Q: What are the target and the starting design, and how do they sit together?

A: The target is a 3D domain-containing protein from Candidatus Epulonipiscium sp., possibly just one domain of it.

Target sequence: MVSSQITGEKLIQEAQNKIIERGTKSKNEIDGYTYAKALNVKATGYTPYDPGCNGITATGTQAKKGVIAVDPNVIPLGTKVYIPGYGKAVAEDVGGAIKGNKIDLCYTSKAEAYGWGVRNVTVYILND

Starting binder, 76 residues: SLENMSREELIRAALPLAFMLYRKMARQQGGQQQQQQQQQQQQDDREFKAWALKKLKGMSPEDLREVARELMRMLS

The structures here are modelled and every binding effect is a prediction, not a measurement. The binder's three helices gather around a helical stretch of the target running from Lys110 to Trp116. Binder Ala18, Trp51, Lys55, Leu56, Met59 and Val67 all touch target Tyr114. To one side, binder Glu47 pairs with target Lys42 and binder Gln29 hydrogen-bonds to target Arg119.

Q: Is M59E worth making in the binder?

A: Probably, yes: a large gain in binding is predicted. Met59, in a binder loop, only rests against target Lys110 and Tyr114. Glutamate forms a salt bridge with the lysine and a hydrogen bond with the tyrosine, which apparently outweigh the like charge of target Asp50 nearby. Binder Asp63 also pairs with Lys110, and the backbone of binder Leu56 bonds to Tyr114. This mutant becomes the running best.

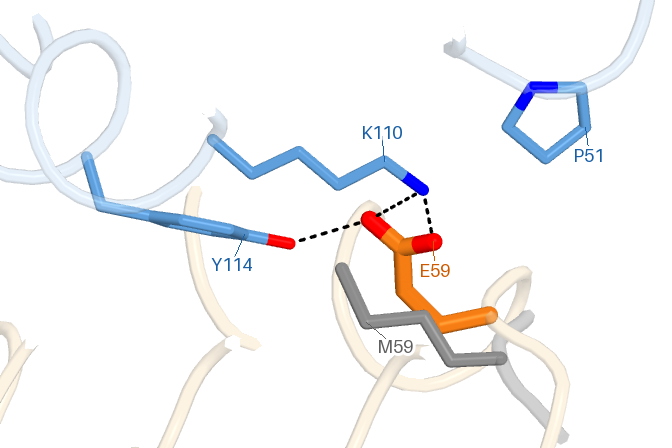
M59E beside target Pro51, Lys110 and Tyr114, with the old side chain gray, the new one orange and the target's residues blue. Throughout, dashed lines are the polar contacts of just the one model drawn; the description keeps to bonds found in a majority of the models.

Q: Suppose I claim that Y22I with L56G beats the running best. Do you agree?

A: I disagree; predicted binding is far worse, and no reliable pose emerges. Tyr22 in the binder's first helix only grazes the target, but Leu56 in the second lies against target Tyr114. Glycine removes that side chain and tends to loosen helices, a plausible cause, though the swaps aren't separated.

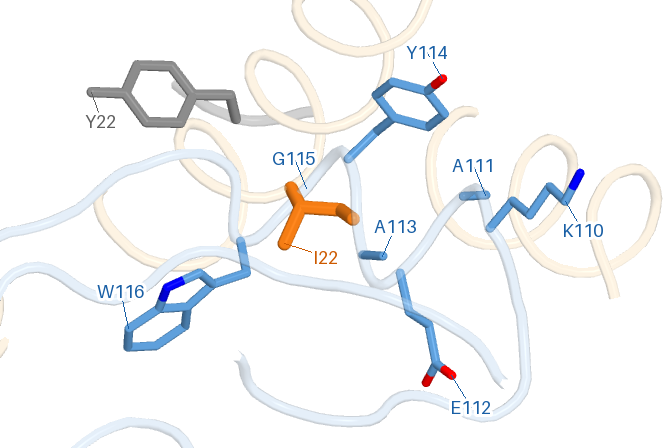
Y22I laid onto the earlier design's pose, near target Tyr114, Gly115 and Trp116.

Q: Which way does binding move with E59H and E70D?

A: Sharply downward, by prediction. Binder His59 keeps the hydrogen bond to target Tyr114 but loses the salt bridge to Lys110. Position 70, in the binder's third helix, makes only glancing contact with either side chain. The lost charge pair is the likelier cause.

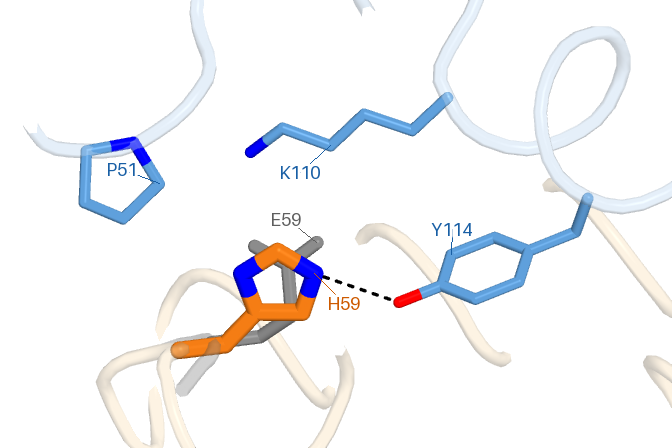
E59H with target Pro51, Lys110 and Tyr114.

Q: Does D44Q weaken the interaction?

A: No, it is predicted to be essentially unaffected. Asp44 in the binder's second helix has no steady partner in the running best, and glutamine merely brushes target Asn120. The swap is not kept.

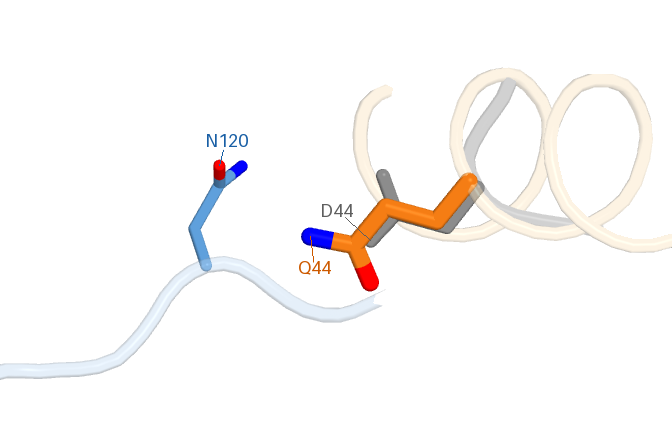
D44Q with target Asn120.

Q: What's the verdict on F48P with K55R?

A: Neutral, in the prediction. Binder Arg55 does what lysine did, pairing with target Asp50 and leaning on Tyr114. Proline at 48 gives up phenylalanine's contact with target Gly117, while binder Tyr22 picks up contacts with target Trp116 and Arg119, perhaps compensating. Neither swap is kept.

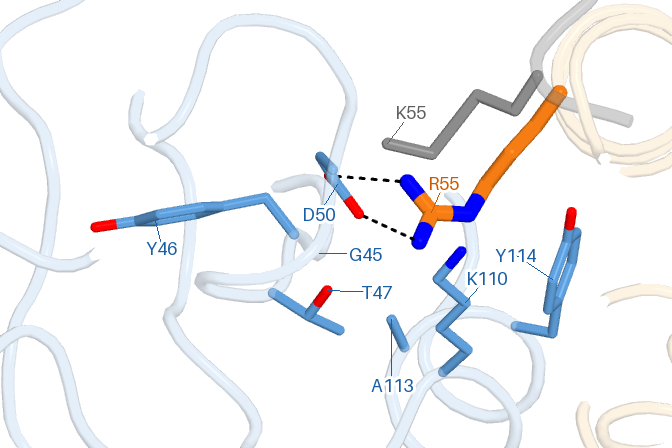
K55R with target residues including Asp50, Lys110 and Tyr114.

Q: Would E59V be worth it?

A: Probably not; binding is predicted to fall steeply, with no dependable pose. Valine can offer neither a charge to target Lys110 nor a hydrogen bond to Tyr114. As a lone swap, it shows how much the modelled interface relies on binder Glu59.

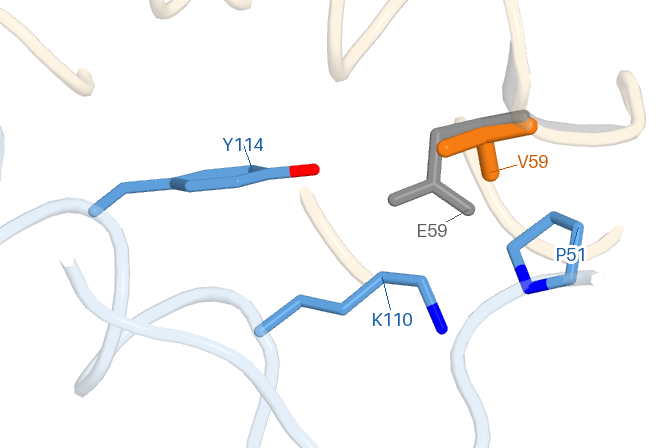
E59V with target Pro51, Lys110 and Tyr114.

Q: Say A18I with L56Y makes a better binder than the running best. Agree or disagree?

A: Disagree; it is predicted to bind far worse, and its placement is uncertain. Binder Ala18 and Leu56 both touch target Tyr114, and both swaps add bulk. Crowding around that ring is a reasonable guess, but either swap could be responsible.

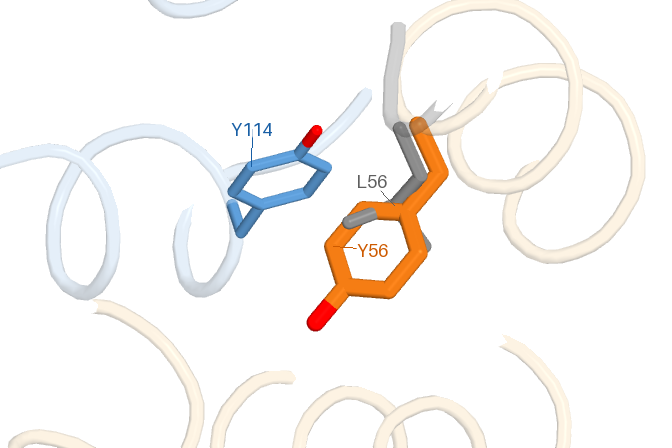
L56Y with target Tyr114.

Q: Where does binding go with E47D and E70Q?

A: Nowhere; the prediction stays about flat. The shorter Asp47 on the binder loses the salt bridge to target Lys42, while binder Gln70 gains a hydrogen bond to the backbone of target Ala111. These may cancel, or both may matter little. The running best stands.

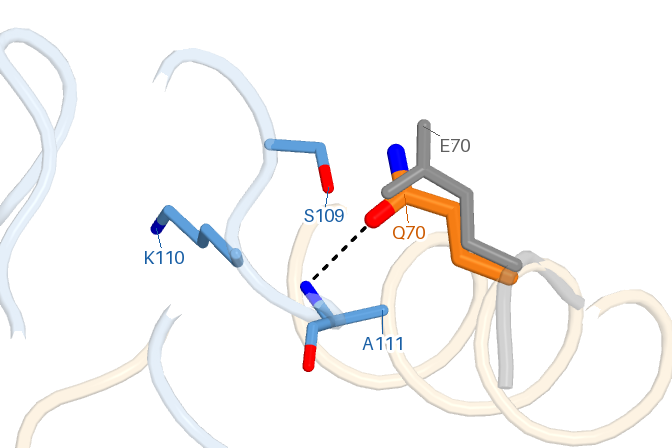
E70Q with target Ser109, Lys110 and Ala111.

Q: Do Y22N and G58K weaken the interaction?

A: No, little change is expected. Binder Asn22 hydrogen-bonds to the backbone of target Gly115 and Trp116, where tyrosine only skimmed the surface, and binder position 58 just grazes target Pro51 either way. New hydrogen bonds need not pay, possibly because they replace bonds to water. Neither swap is kept.

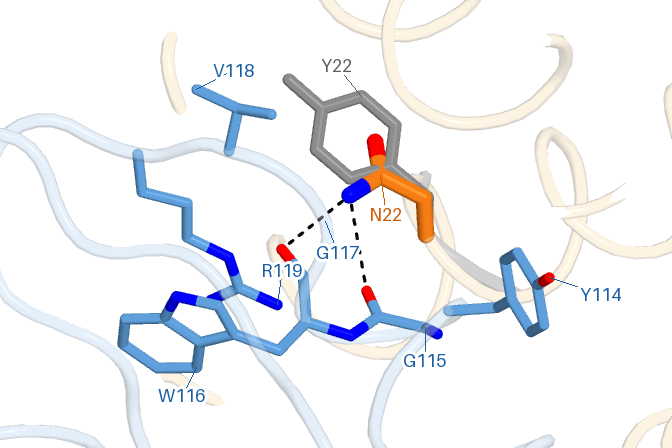
Y22N beside the target stretch from Tyr114 to Arg119.

Q: Your verdict on Y22K with A52L?

A: Strongly detrimental, as modelled. Binder Lys22 brings a positive charge close to target Arg119. Binder Leu52 touches target Tyr114 as alanine did, but Ala18's contact and Leu56's backbone bond to that tyrosine disappear. Repulsion, a disturbed fit around the ring, or both could explain it.

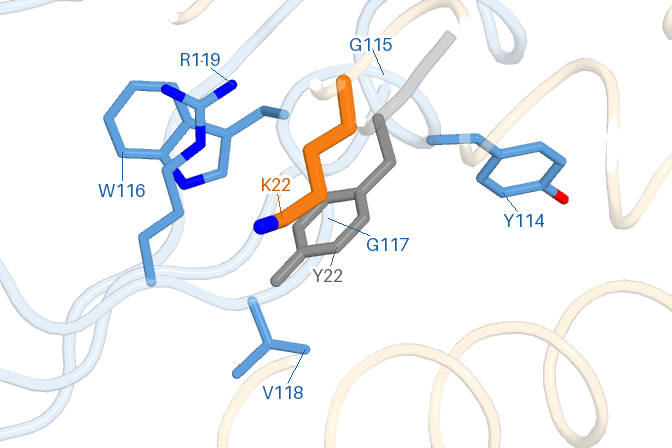
Y22K beside the target stretch from Tyr114 to Arg119.

Q: Is it worth trying E59R with E70Q?

A: Probably not; a large drop is predicted, and the binder finds no convincing pose. Arginine at binder position 59 puts a positive charge where glutamate paired with target Lys110. E70Q was tolerated alongside E47D, so the charge reversal is the main suspect.

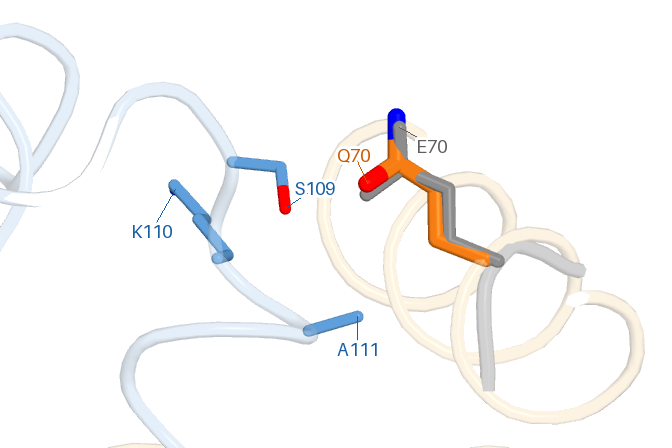
E70Q laid onto the earlier design's pose, with target Ser109, Lys110 and Ala111.

Q: The claim is that A26L with A52N improves on the running best. Do you agree?

A: I agree; it is predicted to bind better. Binder Asn52 keeps alanine's contact with target Tyr114 and adds a hydrogen bond to its backbone, while binder Leu26 only brushes target Arg119. The backbone of binder Lys55 now bonds to Tyr114 too, although Lys55's salt bridge to Asp50 and Gln29's bond to Arg119 are lost. Firmer anchoring of the tyrosine may explain the gain, but neither swap is tested alone. Both enter the running best.

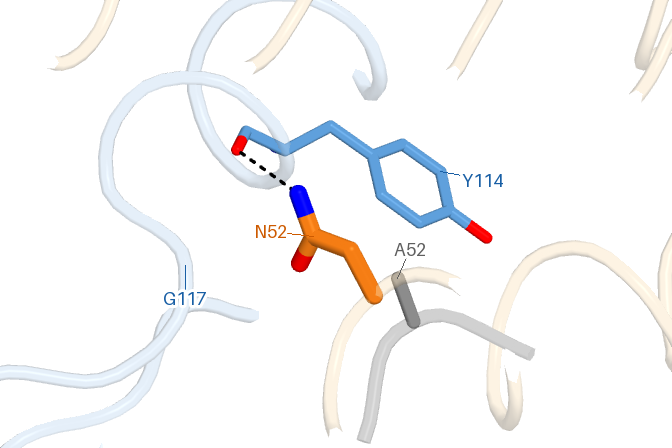
A52N with target Tyr114 and Gly117.

Q: Which direction does binding take with D63E and L71M?

A: Downward, the prediction says. In the binder's third helix, Glu63 keeps the salt bridge to target Lys110, and Met71 keeps leucine's contact with target Ala111 while also reaching Tyr114. The contacts don't explain the loss.

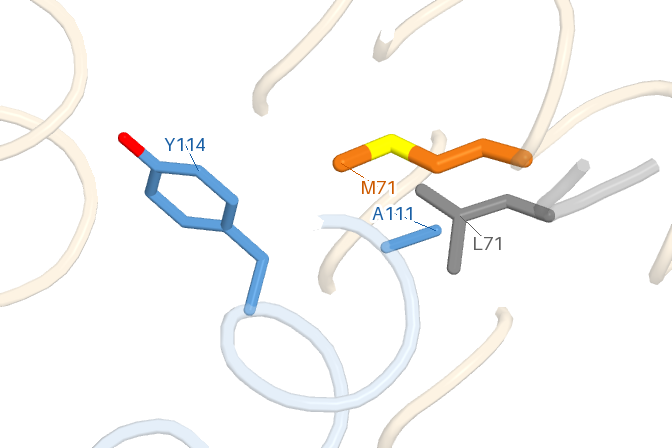
L71M with target Ala111 and Tyr114.

Q: Does A18L weaken the interaction?

A: Yes, it is predicted to weaken it greatly. Leucine still touches target Tyr114, but binder Lys55 and Leu56 lose their backbone bonds to that residue, and binder Val67 loses contact with it. The larger side chain seems to prise the tyrosine away from its other partners, which also fits the mutant carrying A18I.

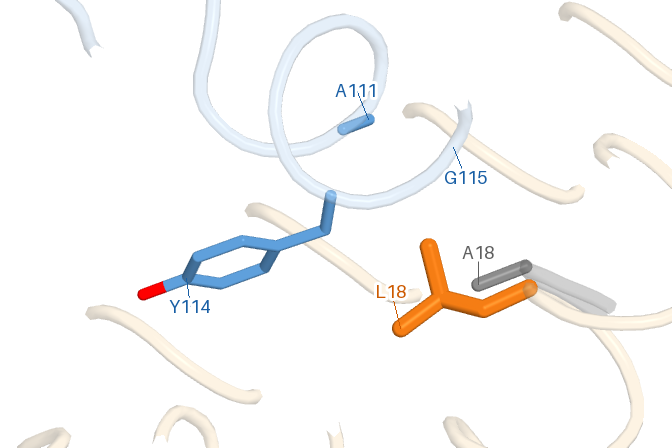
A18L with target Ala111, Tyr114 and Gly115.

Q: And the verdict on Y22L with E59R?

A: Strongly detrimental by prediction, with no trustworthy pose. The binder gives up Tyr22, which by now rests on target Arg119, and again sets a positive charge facing target Lys110. The reversal probably dominates, though leucine's share is unknown.

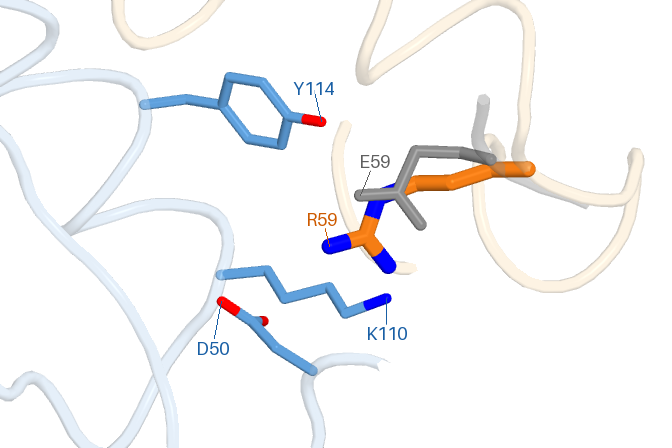
E59R laid onto the earlier design's pose, with target Asp50, Lys110 and Tyr114.

Q: Are Q29D and F48T worth making together?

A: Probably, yes; tighter binding is predicted. Binder Asp29 stays against target Gly85 and adds a salt bridge to Arg119. Binder Thr48 gives up phenylalanine's contact with target Trp116, keeps Gly117, and hydrogen-bonds to the backbone of Val118. Each plausibly helps by supplying a polar partner, so the credit can't be divided. This mutant becomes the running best.

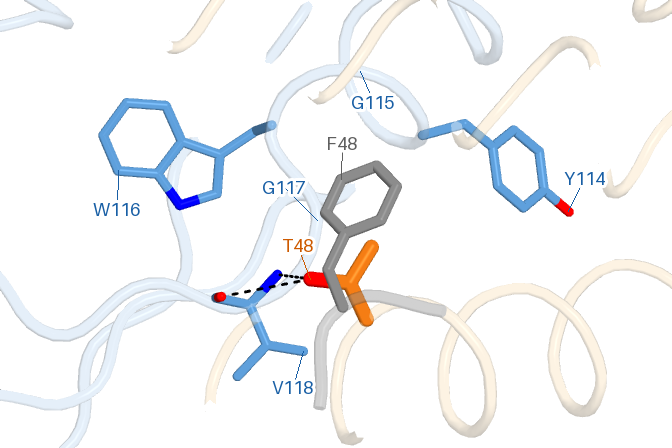
F48T beside the target stretch from Tyr114 to Val118.

Q: Suppose W51T with M74Y is a better binder than the running best. Agree or disagree?

A: Disagree; predicted binding is far worse, and no pose is credible. Binder Trp51 covers target Thr44 and Val118, a surface threonine is probably too small to span. Tyrosine at binder position 74 puts a rigid ring where flexible methionine met target Glu112. Either could do the damage.

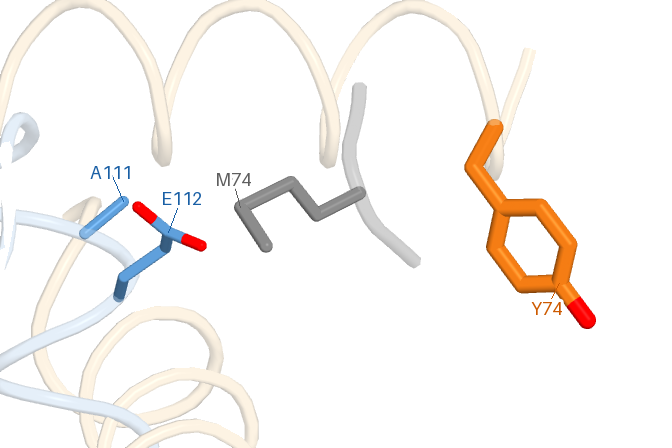
M74Y laid onto the earlier design's pose, with target Ala111 and Glu112.

Q: Which design comes out best overall?

A: The one carrying A26L, Q29D, F48T, A52N and M59E, which is predicted to bind far better than the start, with a confidently modelled interface.

Final binder: SLENMSREELIRAALPLAFMLYRKMLRQDGGQQQQQQQQQQQQDDRETKAWNLKKLKGESPEDLREVARELMRMLS

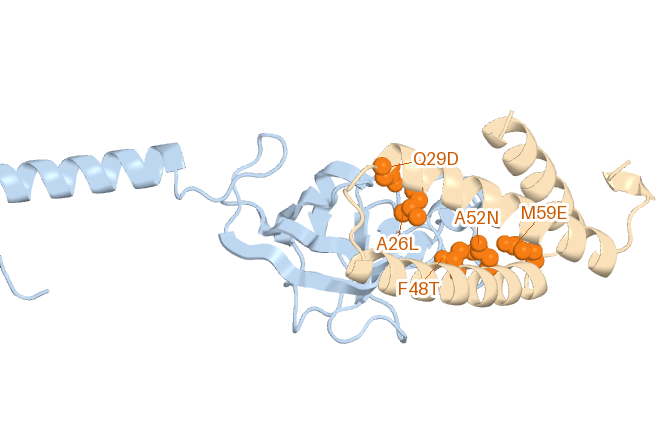
The whole final complex, with the target pale blue, the binder pale orange and the side chains that differ from the start as orange spheres.

Q: So what does this target want from a binder?

A: The predictions favor a close fit around target Tyr114 and acidic partners for the target's nearby positive charges. The clearest case is binder Glu59, which engages both Lys110 and Tyr114, with binder Asp63 as a second partner for the lysine. Around the tyrosine they favor a small alanine at binder position 18, asparagine at 52 to bond with the target backbone, and leucine at 56. Farther along, they favor binder Asp29 facing target Arg119, Thr48 bonding to the backbone of target Val118, and Trp51 covering target Thr44 and Val118. Only positions 18 and 59 among these are supported by lone swaps.

Binder positions 44, 47, 55, 58 and 70 look more forgiving, at least in the mutants that leave predicted binding level. The things to avoid are losing or reversing the charge at 59, adding bulk at 18 and, less certainly, placing greasy bulk at 52 or a positive charge near target Arg119.